# An antibody Fv against Xanthobacteraceae endonuclease III

The starting design is an antibody Fv whose heavy chain (HC) and light chain (LC) close around the N-terminus of the target, endonuclease III from Xanthobacteraceae. All structures and binding outcomes here are computed, not measured.

Target sequence: MVTKRAQEICAVLVRLAAPDLSPKQLFDAVRQEFPDATRKEIVRAAFLAVITTADADCNKARKLQSFALAERPVAGTEI

Starting design: VH: EVQLVQSGAEVKKPGSSVKVSCKASGYTFNSYSINWVRQAPGQGLEWMGEIYPRVDQQFYAQKFQGRVTITADKSTSTAYMELSSLRSEDTAVYYCARSEVVSKENKGLDYWGQGTTVTVSS VL: DIQMTQSPSSLSASVGDRVTITCRISENIDKYFAWYQQKPGKAPKLLIYAADKLEDGVPSRFSGSGSGTDFTLTISSLQPEDFATYYCQHSYGDSATFGQGTKLEIK

This is the structural model for those sequences.
Amino acid sequence: MVTKRAQEICAVLVRLAAPDLSPKQLFDAVRQEFPDATRKEIVRAAFLAVITTADADCNKARKLQSFALAERPVAGTEI
Amino acid sequence: EVQLVQSGAEVKKPGSSVKVSCKASGYTFNSYSINWVRQAPGQGLEWMGEIYPRVDQQFYAQKFQGRVTITADKSTSTAYMELSSLRSEDTAVYYCARSEVVSKENKGLDYWGQGTTVTVSS
Amino acid sequence: DIQMTQSPSSLSASVGDRVTITCRISENIDKYFAWYQQKPGKAPKLLIYAADKLEDGVPSRFSGSGSGTDFTLTISSLQPEDFATYYCQHSYGDSATFGQGTKLEIK
Repeated sequence: MVTKRAQEICAVLVRLAAPDLSPKQLFDAVRQEFPDATRKEIVRAAFLAVITTADADCNKARKLQSFALAERPVAGTEI
Repeated sequence: EVQLVQSGAEVKKPGSSVKVSCKASGYTFNSYSINWVRQAPGQGLEWMGEIYPRVDQQFYAQKFQGRVTITADKSTSTAYMELSSLRSEDTAVYYCARSEVVSKENKGLDYWGQGTTVTVSS
Repeated sequence: DIQMTQSPSSLSASVGDRVTITCRISENIDKYFAWYQQKPGKAPKLLIYAADKLEDGVPSRFSGSGSGTDFTLTISSLQPEDFATYYCQHSYGDSATFGQGTKLEIK
């Protein structure tokens, strides 16, 4: 389901994702714009961004998917 | 025609698990998330979690984290919800429902399965 | 955490009446908001999405309004088939959260 936070963060992720940014650097850049965003919210937004970019920009979609998988919480640690 | 058809009613003992299926037809399965919502007798609706089949990723409500597992089989357009360590308060009707995710617009839960009654009793 | 209050919990009205159901939310959720109707023994049915957009096949006597924190479902002229429970739902951060419901009874 598309949520307000997921869509807001998704738009920023699509704008900021670049080949030179590590997952940590991208996460920190998103947190600068959304200081109260949880890791769960950012990961959800990243997967939404993968879904919405996959057909138009496959390189960006791969970058976002790698980011999402790298930042995904371990089961039972957060929502 | 869009349809979400769920598996039949189940009676379970405390401490066991239940797995409910939701077969989707009539639409592009990968363009929608599948959400699981339950309703205890005489109570309101409670969101449990969702799966994005396109990327095979799940998100769970905090209350159910650690007890619920949501999966999807894209080849059969079927989603599954498994709830473990069942208690009497898990007695409810369990619904699957879809939400579009490709357009980035929140279009709500536009189609629902018929519901699956799960009764947990000794 | 985001708090949501749906009111009233129950309501009795006559055919032809104008009915208003409200939800208040502790955070600005813009238009990430929906209304559902549920009849006994049936799955919920989407009525309104994006706060004010009518779902296809829903009668035009149903309307939604609001943005941000205060949301209203209106039935302009109540019909006998509108006897049901109504739920609001917001979609902010991590999930769909439903209101506790409003049971609408026809006098």

Numbering is sequential along each chain, and residues without HC or LC belong to the target. M1 sits between the antibody chains, LC CDR1 and CDR3 run along T3 to Q7, and HC CDR2 covers a helix bearing R44, F47, V50 and I51. Each candidate is compared with the reference, the best design so far.

## 1. HC 105 and LC 92

The swaps are E to Q at HC position 105, which grazes V2, and Y to V at LC position 92, which packs against K4 and hydrogen-bonds through its backbone to T3, K4 and R5. The short version: likely worse binding. HC Q105 makes no lasting contact and LC V92 loses those bonds, though neither swap is tested alone.

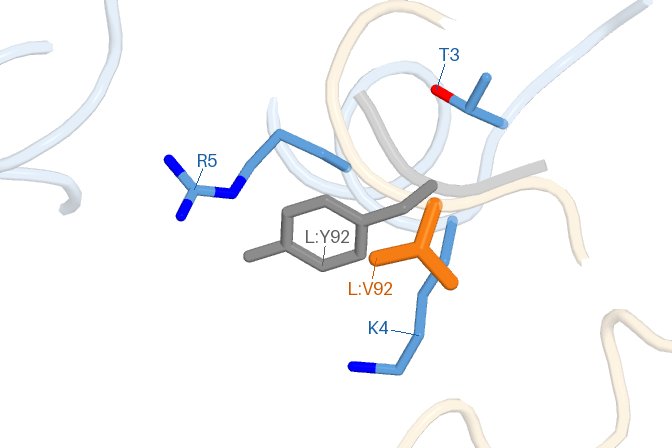
LC Y to V at position 92 beside target T3, K4 and R5, with the old side chain gray, the new one orange and the target blue. Here and below, any dashes link polar atoms that lie close in one sampled model; the text follows the consensus of the predictions, so the two can differ.

## 2. LC 32

This candidate swaps Y to H at LC position 32, which rests against T3, K4 and Q7. Scoring suggests poorer binding. Histidine hydrogen-bonds to Q7, but LC Y92 loses its backbone bonds, so the smaller, more polar ring may support this segment less well.

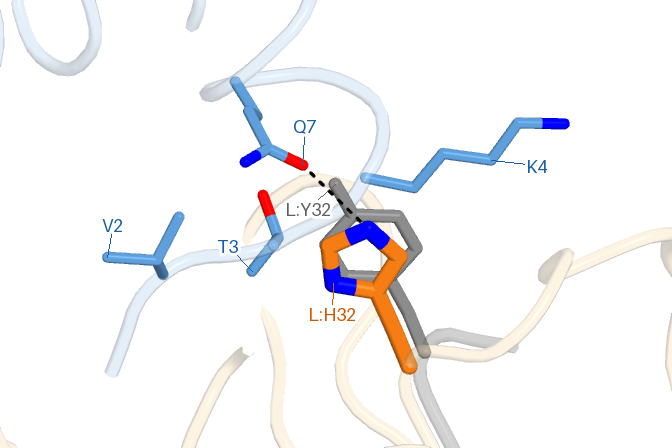
LC Y to H at position 32, with target V2, T3, K4 and Q7.

## 3. HC 104

The swap is K to Y at HC position 104, a CDR3 residue lying against T52. The resulting sequence is predicted to bind more loosely. Tyrosine finds no steady contact, perhaps because its rigid ring fits poorly, and the LC Y92 backbone bonds disappear.

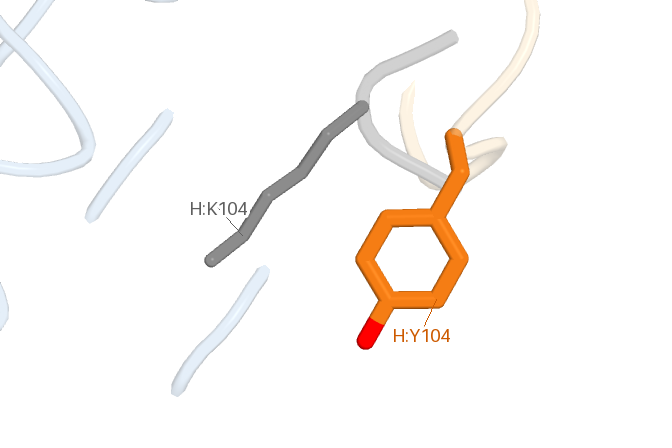
HC K to Y at position 104, with the old binder overlaid on the new pose and no target residue near enough to draw.

## 4. HC 50

This candidate swaps E to V at HC position 50, which packs on M1, hydrogen-bonds to its backbone and forms a salt bridge with R44. In short: likely much worse binding. Valine only brushes M1 and can replace neither polar interaction, which probably explains the drop.

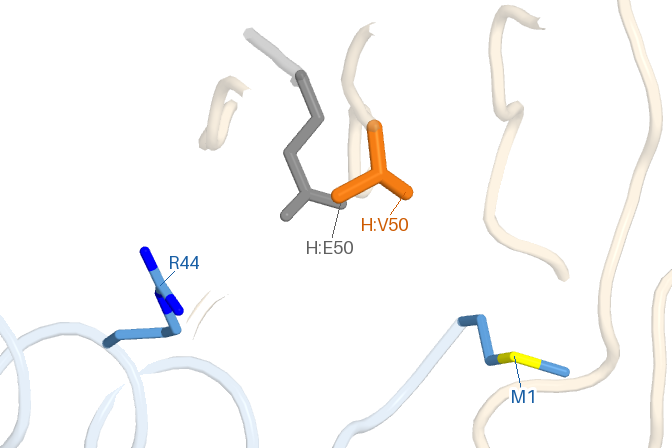
HC E to V at position 50, with target M1 and R44.

## 5. HC 104 and LC 92

The swaps are K to L at HC position 104, against T52, and Y to G at LC position 92, whose backbone bonds to T3, K4 and R5. Scoring suggests better binding, and this becomes the reference. Leucine nestles among Q7, C10, L48 and T52, while glycine only skims K4 and R5. The added hydrophobic packing is a plausible cause, but the swaps' effects cannot be separated.

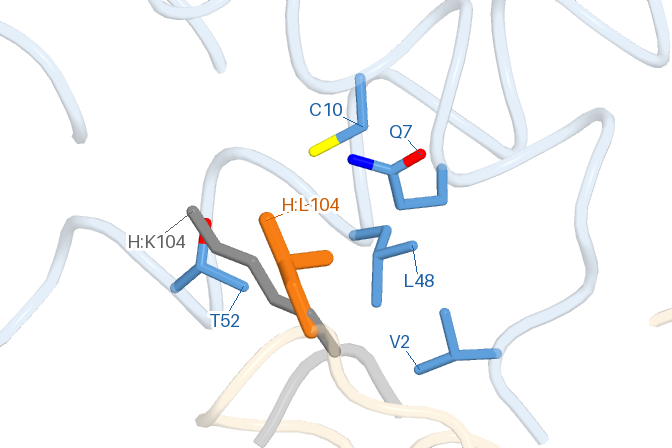
HC K to L at position 104, with target V2, Q7, C10, L48 and T52.

## 6. LC 29

The swap is I to Y at LC position 29, at the fringe of K4. This sequence is expected to bind more loosely. Tyrosine stays just as peripheral, and the contacts do not explain the decline.

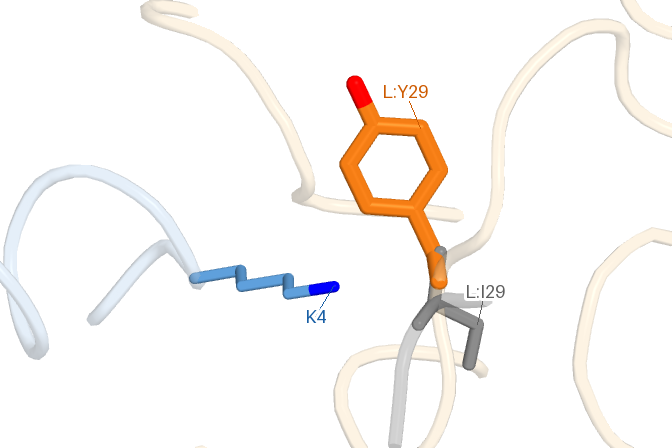
LC I to Y at position 29, with target K4.

## 7. HC 55 and HC 105

This candidate swaps V to W at HC position 55, on F47, V50 and I51, and E to I at HC position 105, just touching V2. The short version: likely worse binding. Tryptophan keeps its packing and adds hydrogen bonds to Q65 and R72, while isoleucine remains marginal. HC Y52 and HC R54 leave I51, possibly displaced by the bulky ring.

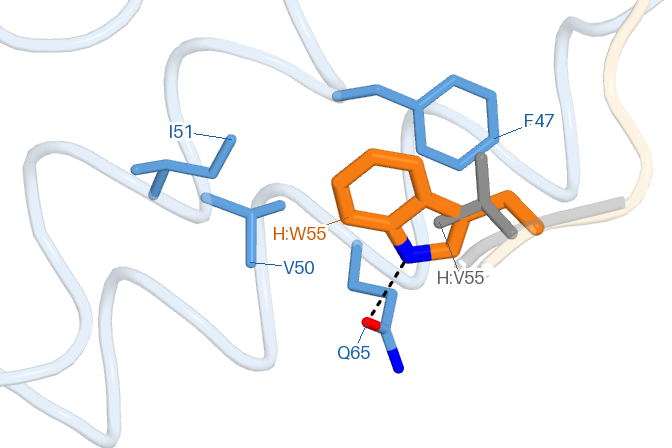
HC V to W at position 55, with the old binder overlaid on the new pose and target F47, V50, I51 and Q65.

## 8. HC 102

The swap is V to K at HC position 102, which hardly reaches I51 and T52. Scoring points to better binding, making this the reference. Lysine forms a salt bridge with D55, and HC E50 and HC V101 gain packing on M1. A long, positive side chain appears to suit this acidic edge.

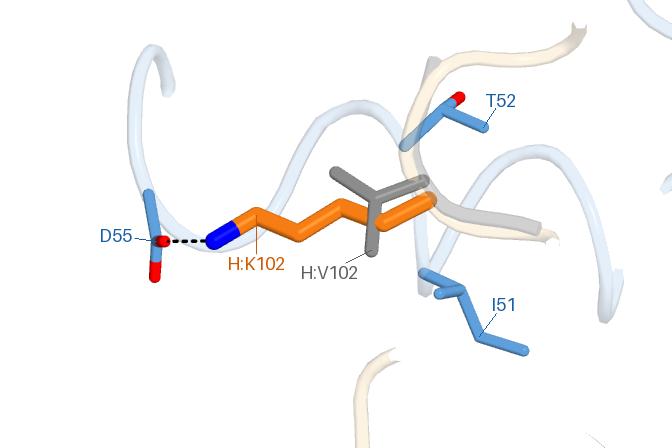
HC V to K at position 102, with target I51, T52 and D55.

## 9. HC 52

This candidate swaps Y to F at HC position 52, which now lies against L48 and I51. The sequence is predicted to bind about as tightly, so the reference stands. Phenylalanine keeps I51 but not L48, suggesting the hydroxyl is dispensable.

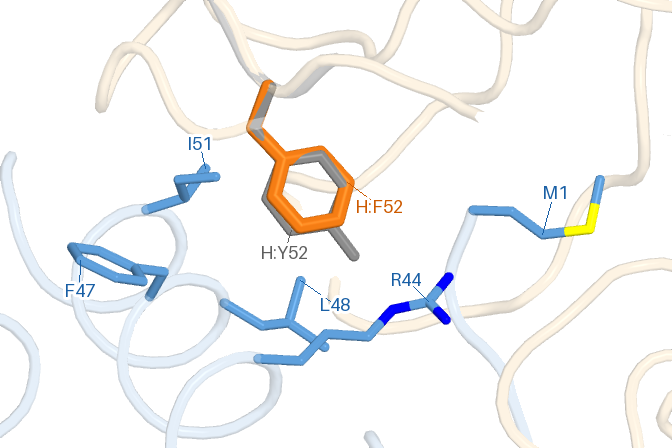
HC Y to F at position 52, with target M1, R44, F47, L48 and I51.

## 10. HC 57 and HC 102

The swaps are Q to M at HC position 57, which packs on F47 and hydrogen-bonds to R72, and K to G at HC position 102, the partner of D55. In brief: likely much worse binding. Methionine keeps only F47, and glycine cannot form the salt bridge. Both polar losses may contribute.

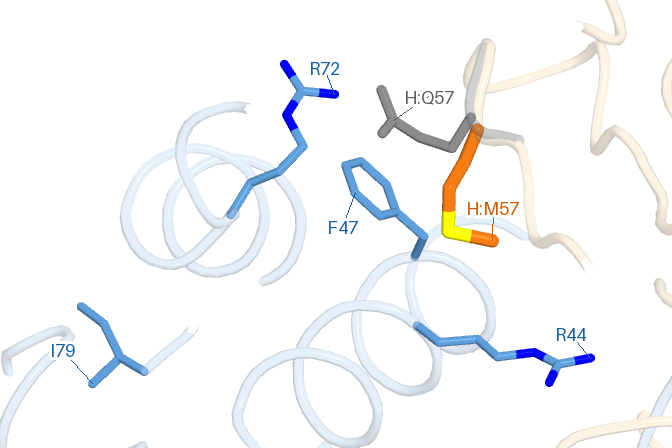
HC Q to M at position 57, with target R44, F47, R72 and I79.

## 11. LC 32

The swap is Y to F at LC position 32, which covers T3 and K4 and now hydrogen-bonds to Q7. Scoring suggests essentially unchanged binding, and the reference stays. Phenylalanine packs against all these residues, so the ring seems to matter more than the hydrogen bond.

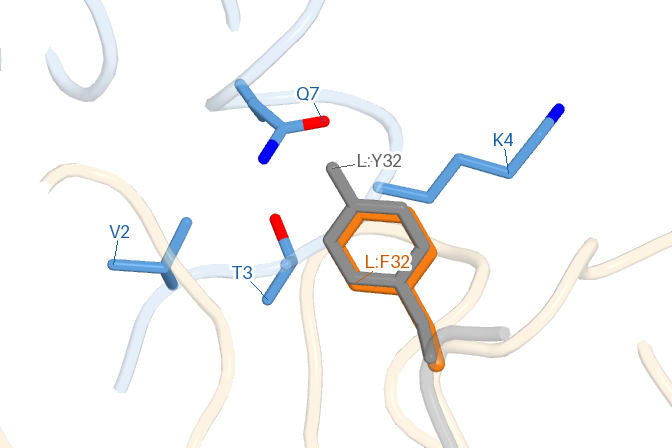
LC Y to F at position 32, with target V2, T3, K4 and Q7.

## 12. LC 93

This candidate swaps G to N at LC position 93, whose backbone bonds to T3. The sequence is predicted to bind more tightly and becomes the reference. Asparagine itself only grazes T3 and R5, but LC D94 gains a hydrogen bond to T3 and LC D30 a salt bridge with K4. The benefit is probably indirect, through loop shape.

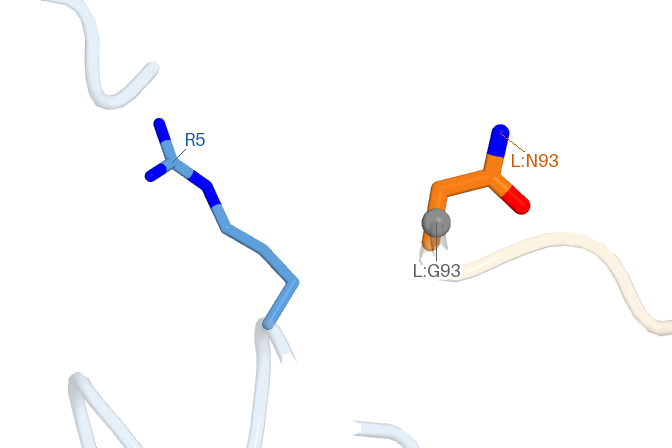
LC G to N at position 93, with target R5.

## 13. HC 99

The swap is S to N at HC position 99, which sits against M1. The short version: likely much worse binding. Asparagine adds a hydrogen bond to the V2 backbone, but HC S33, HC E50 and HC V101 each lose an interaction with M1. The larger side chain probably crowds the pocket.

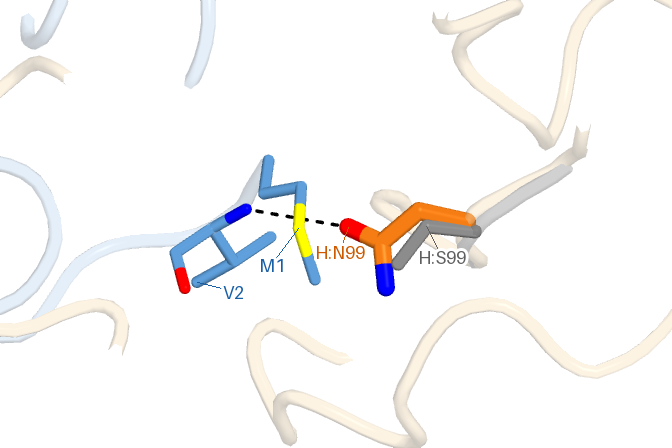
HC S to N at position 99, with target M1 and V2.

## 14. HC 52 and HC 59

The swaps are Y to I at HC position 52, on L48 and I51, and F to Y at HC position 59, on R44. Scoring suggests poorer binding. HC Y59 keeps R44, but HC I52 scarcely reaches I51 and HC Q57 loses its bond to R72. The missing ring at HC 52 is a likely cause, though not isolated.

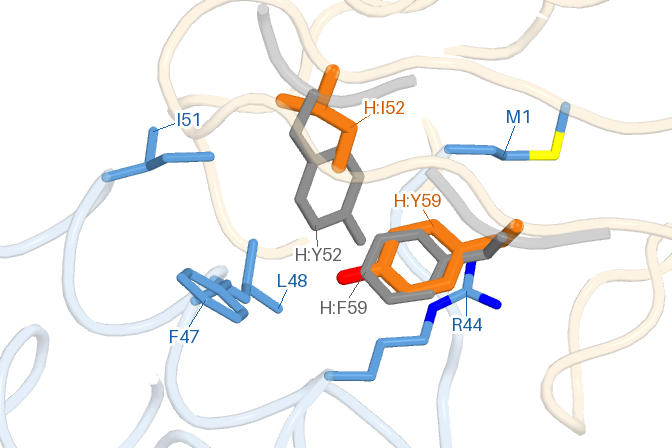
HC Y to I at position 52 and F to Y at position 59, with target M1, R44, F47, L48 and I51.

## 15. LC 91

This candidate swaps S to K at LC position 91, which packs on T3 and shares a backbone hydrogen bond with K4. The sequence is predicted to bind far more loosely. The model cannot place it reliably, so new contacts are unknown. Lysine may be too long for this spot.

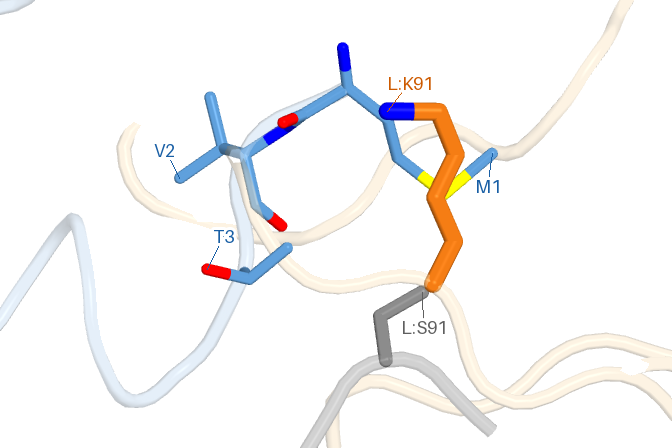
LC S to K at position 91, with the variant overlaid on the earlier pose and target M1, V2 and T3.

## 16. LC 32

The swap is Y to I at LC position 32, which contacts T3, K4 and Q7. In short: likely worse binding. Isoleucine keeps T3 and K4 but misses Q7, and LC D30 loses its salt bridge. Together with the histidine and phenylalanine results, this suggests a preference for a six-membered aromatic ring.

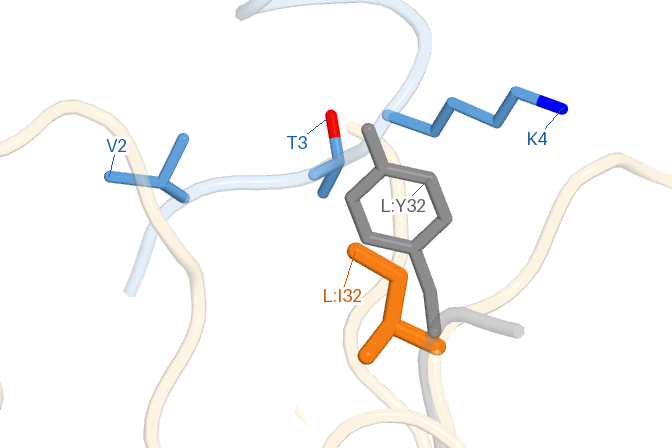
LC Y to I at position 32, with the old binder overlaid on the new pose and target V2, T3 and K4.

## 17. LC 92

This candidate swaps G to D at LC position 92, which in the reference has a backbone bond to R5. Scoring indicates poorer binding. Despite the nearby positive charges, aspartate only brushes T3, and several HC contacts with M1 vanish. It may disturb how the N-terminus seats.

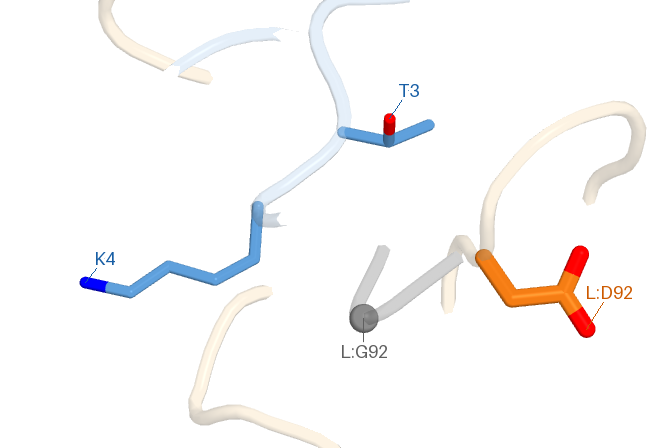
LC G to D at position 92, with target T3 and K4.

## 18. HC 101 and LC 92

The swaps are V to G at HC position 101, which packs on M1, V2, L48 and I51, and G to Y at LC position 92, bonded to R5. The sequence is predicted to bind far more loosely. Tyrosine regains its original contacts, but glycine only skims I51. The hydrophobic gap probably costs more than tyrosine returns, though neither swap is isolated.

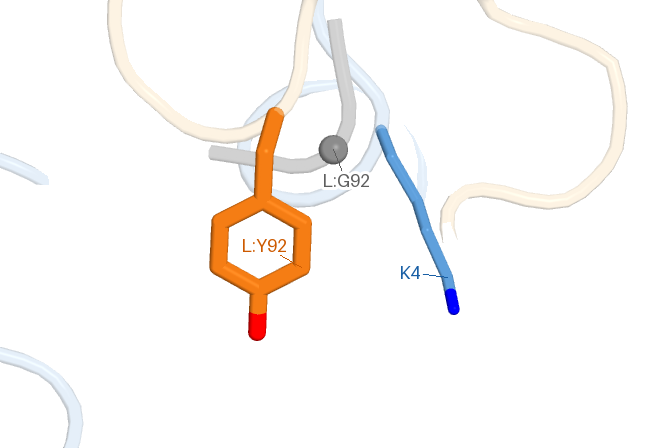
LC G to Y at position 92, with target K4.

## The final design

Candidate 12 is the best overall, with a confidently modelled interface and much better predicted binding than the start. It carries HC K102, HC L104, LC G92 and LC N93.

Final design: VH: EVQLVQSGAEVKKPGSSVKVSCKASGYTFNSYSINWVRQAPGQGLEWMGEIYPRVDQQFYAQKFQGRVTITADKSTSTAYMELSSLRSEDTAVYYCARSEVKSLENKGLDYWGQGTTVTVSS VL: DIQMTQSPSSLSASVGDRVTITCRISENIDKYFAWYQQKPGKAPKLLIYAADKLEDGVPSRFSGSGSGTDFTLTISSLQPEDFATYYCQHSGNDSATFGQGTKLEIK

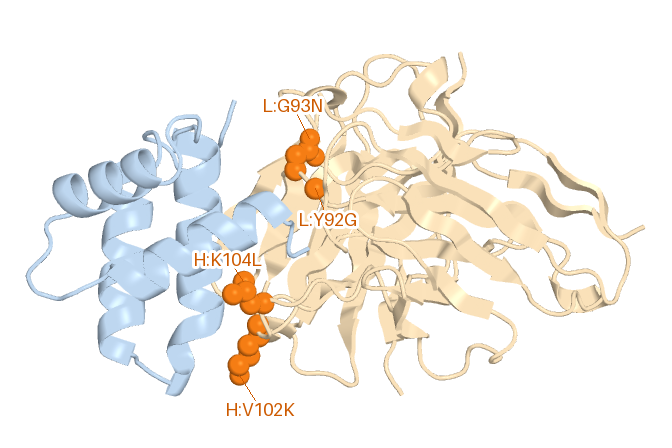
The whole final complex, with the target pale blue, the binder pale orange and side chains that differ from the start as orange spheres.

## What this target wants

The predictions favor a snug pocket for M1, with small serines at HC 99 and LC 91 and a glutamate at HC 50 that also pairs with R44. Along T3 to Q7, they favor tyrosine or phenylalanine at LC 32 and asparagine at LC 93, with LC D30 and LC D94 as polar partners.

The hydrophobic face from F47 to I51 appears to suit an aromatic ring at HC 52, valines at HC 55 and HC 101, and leucine at HC 104, although much of that evidence comes from paired swaps. At its edges, the best model pairs lysine at HC 102 with D55 and glutamine at HC 57 with R72.

The predictions disfavor enlarging the serines near the N-terminus, removing salt bridges, and placing tyrosine at HC 104 or LC 29 or aspartate at LC 92. A new hydrogen bond is not expected to help when neighboring contacts are lost in exchange.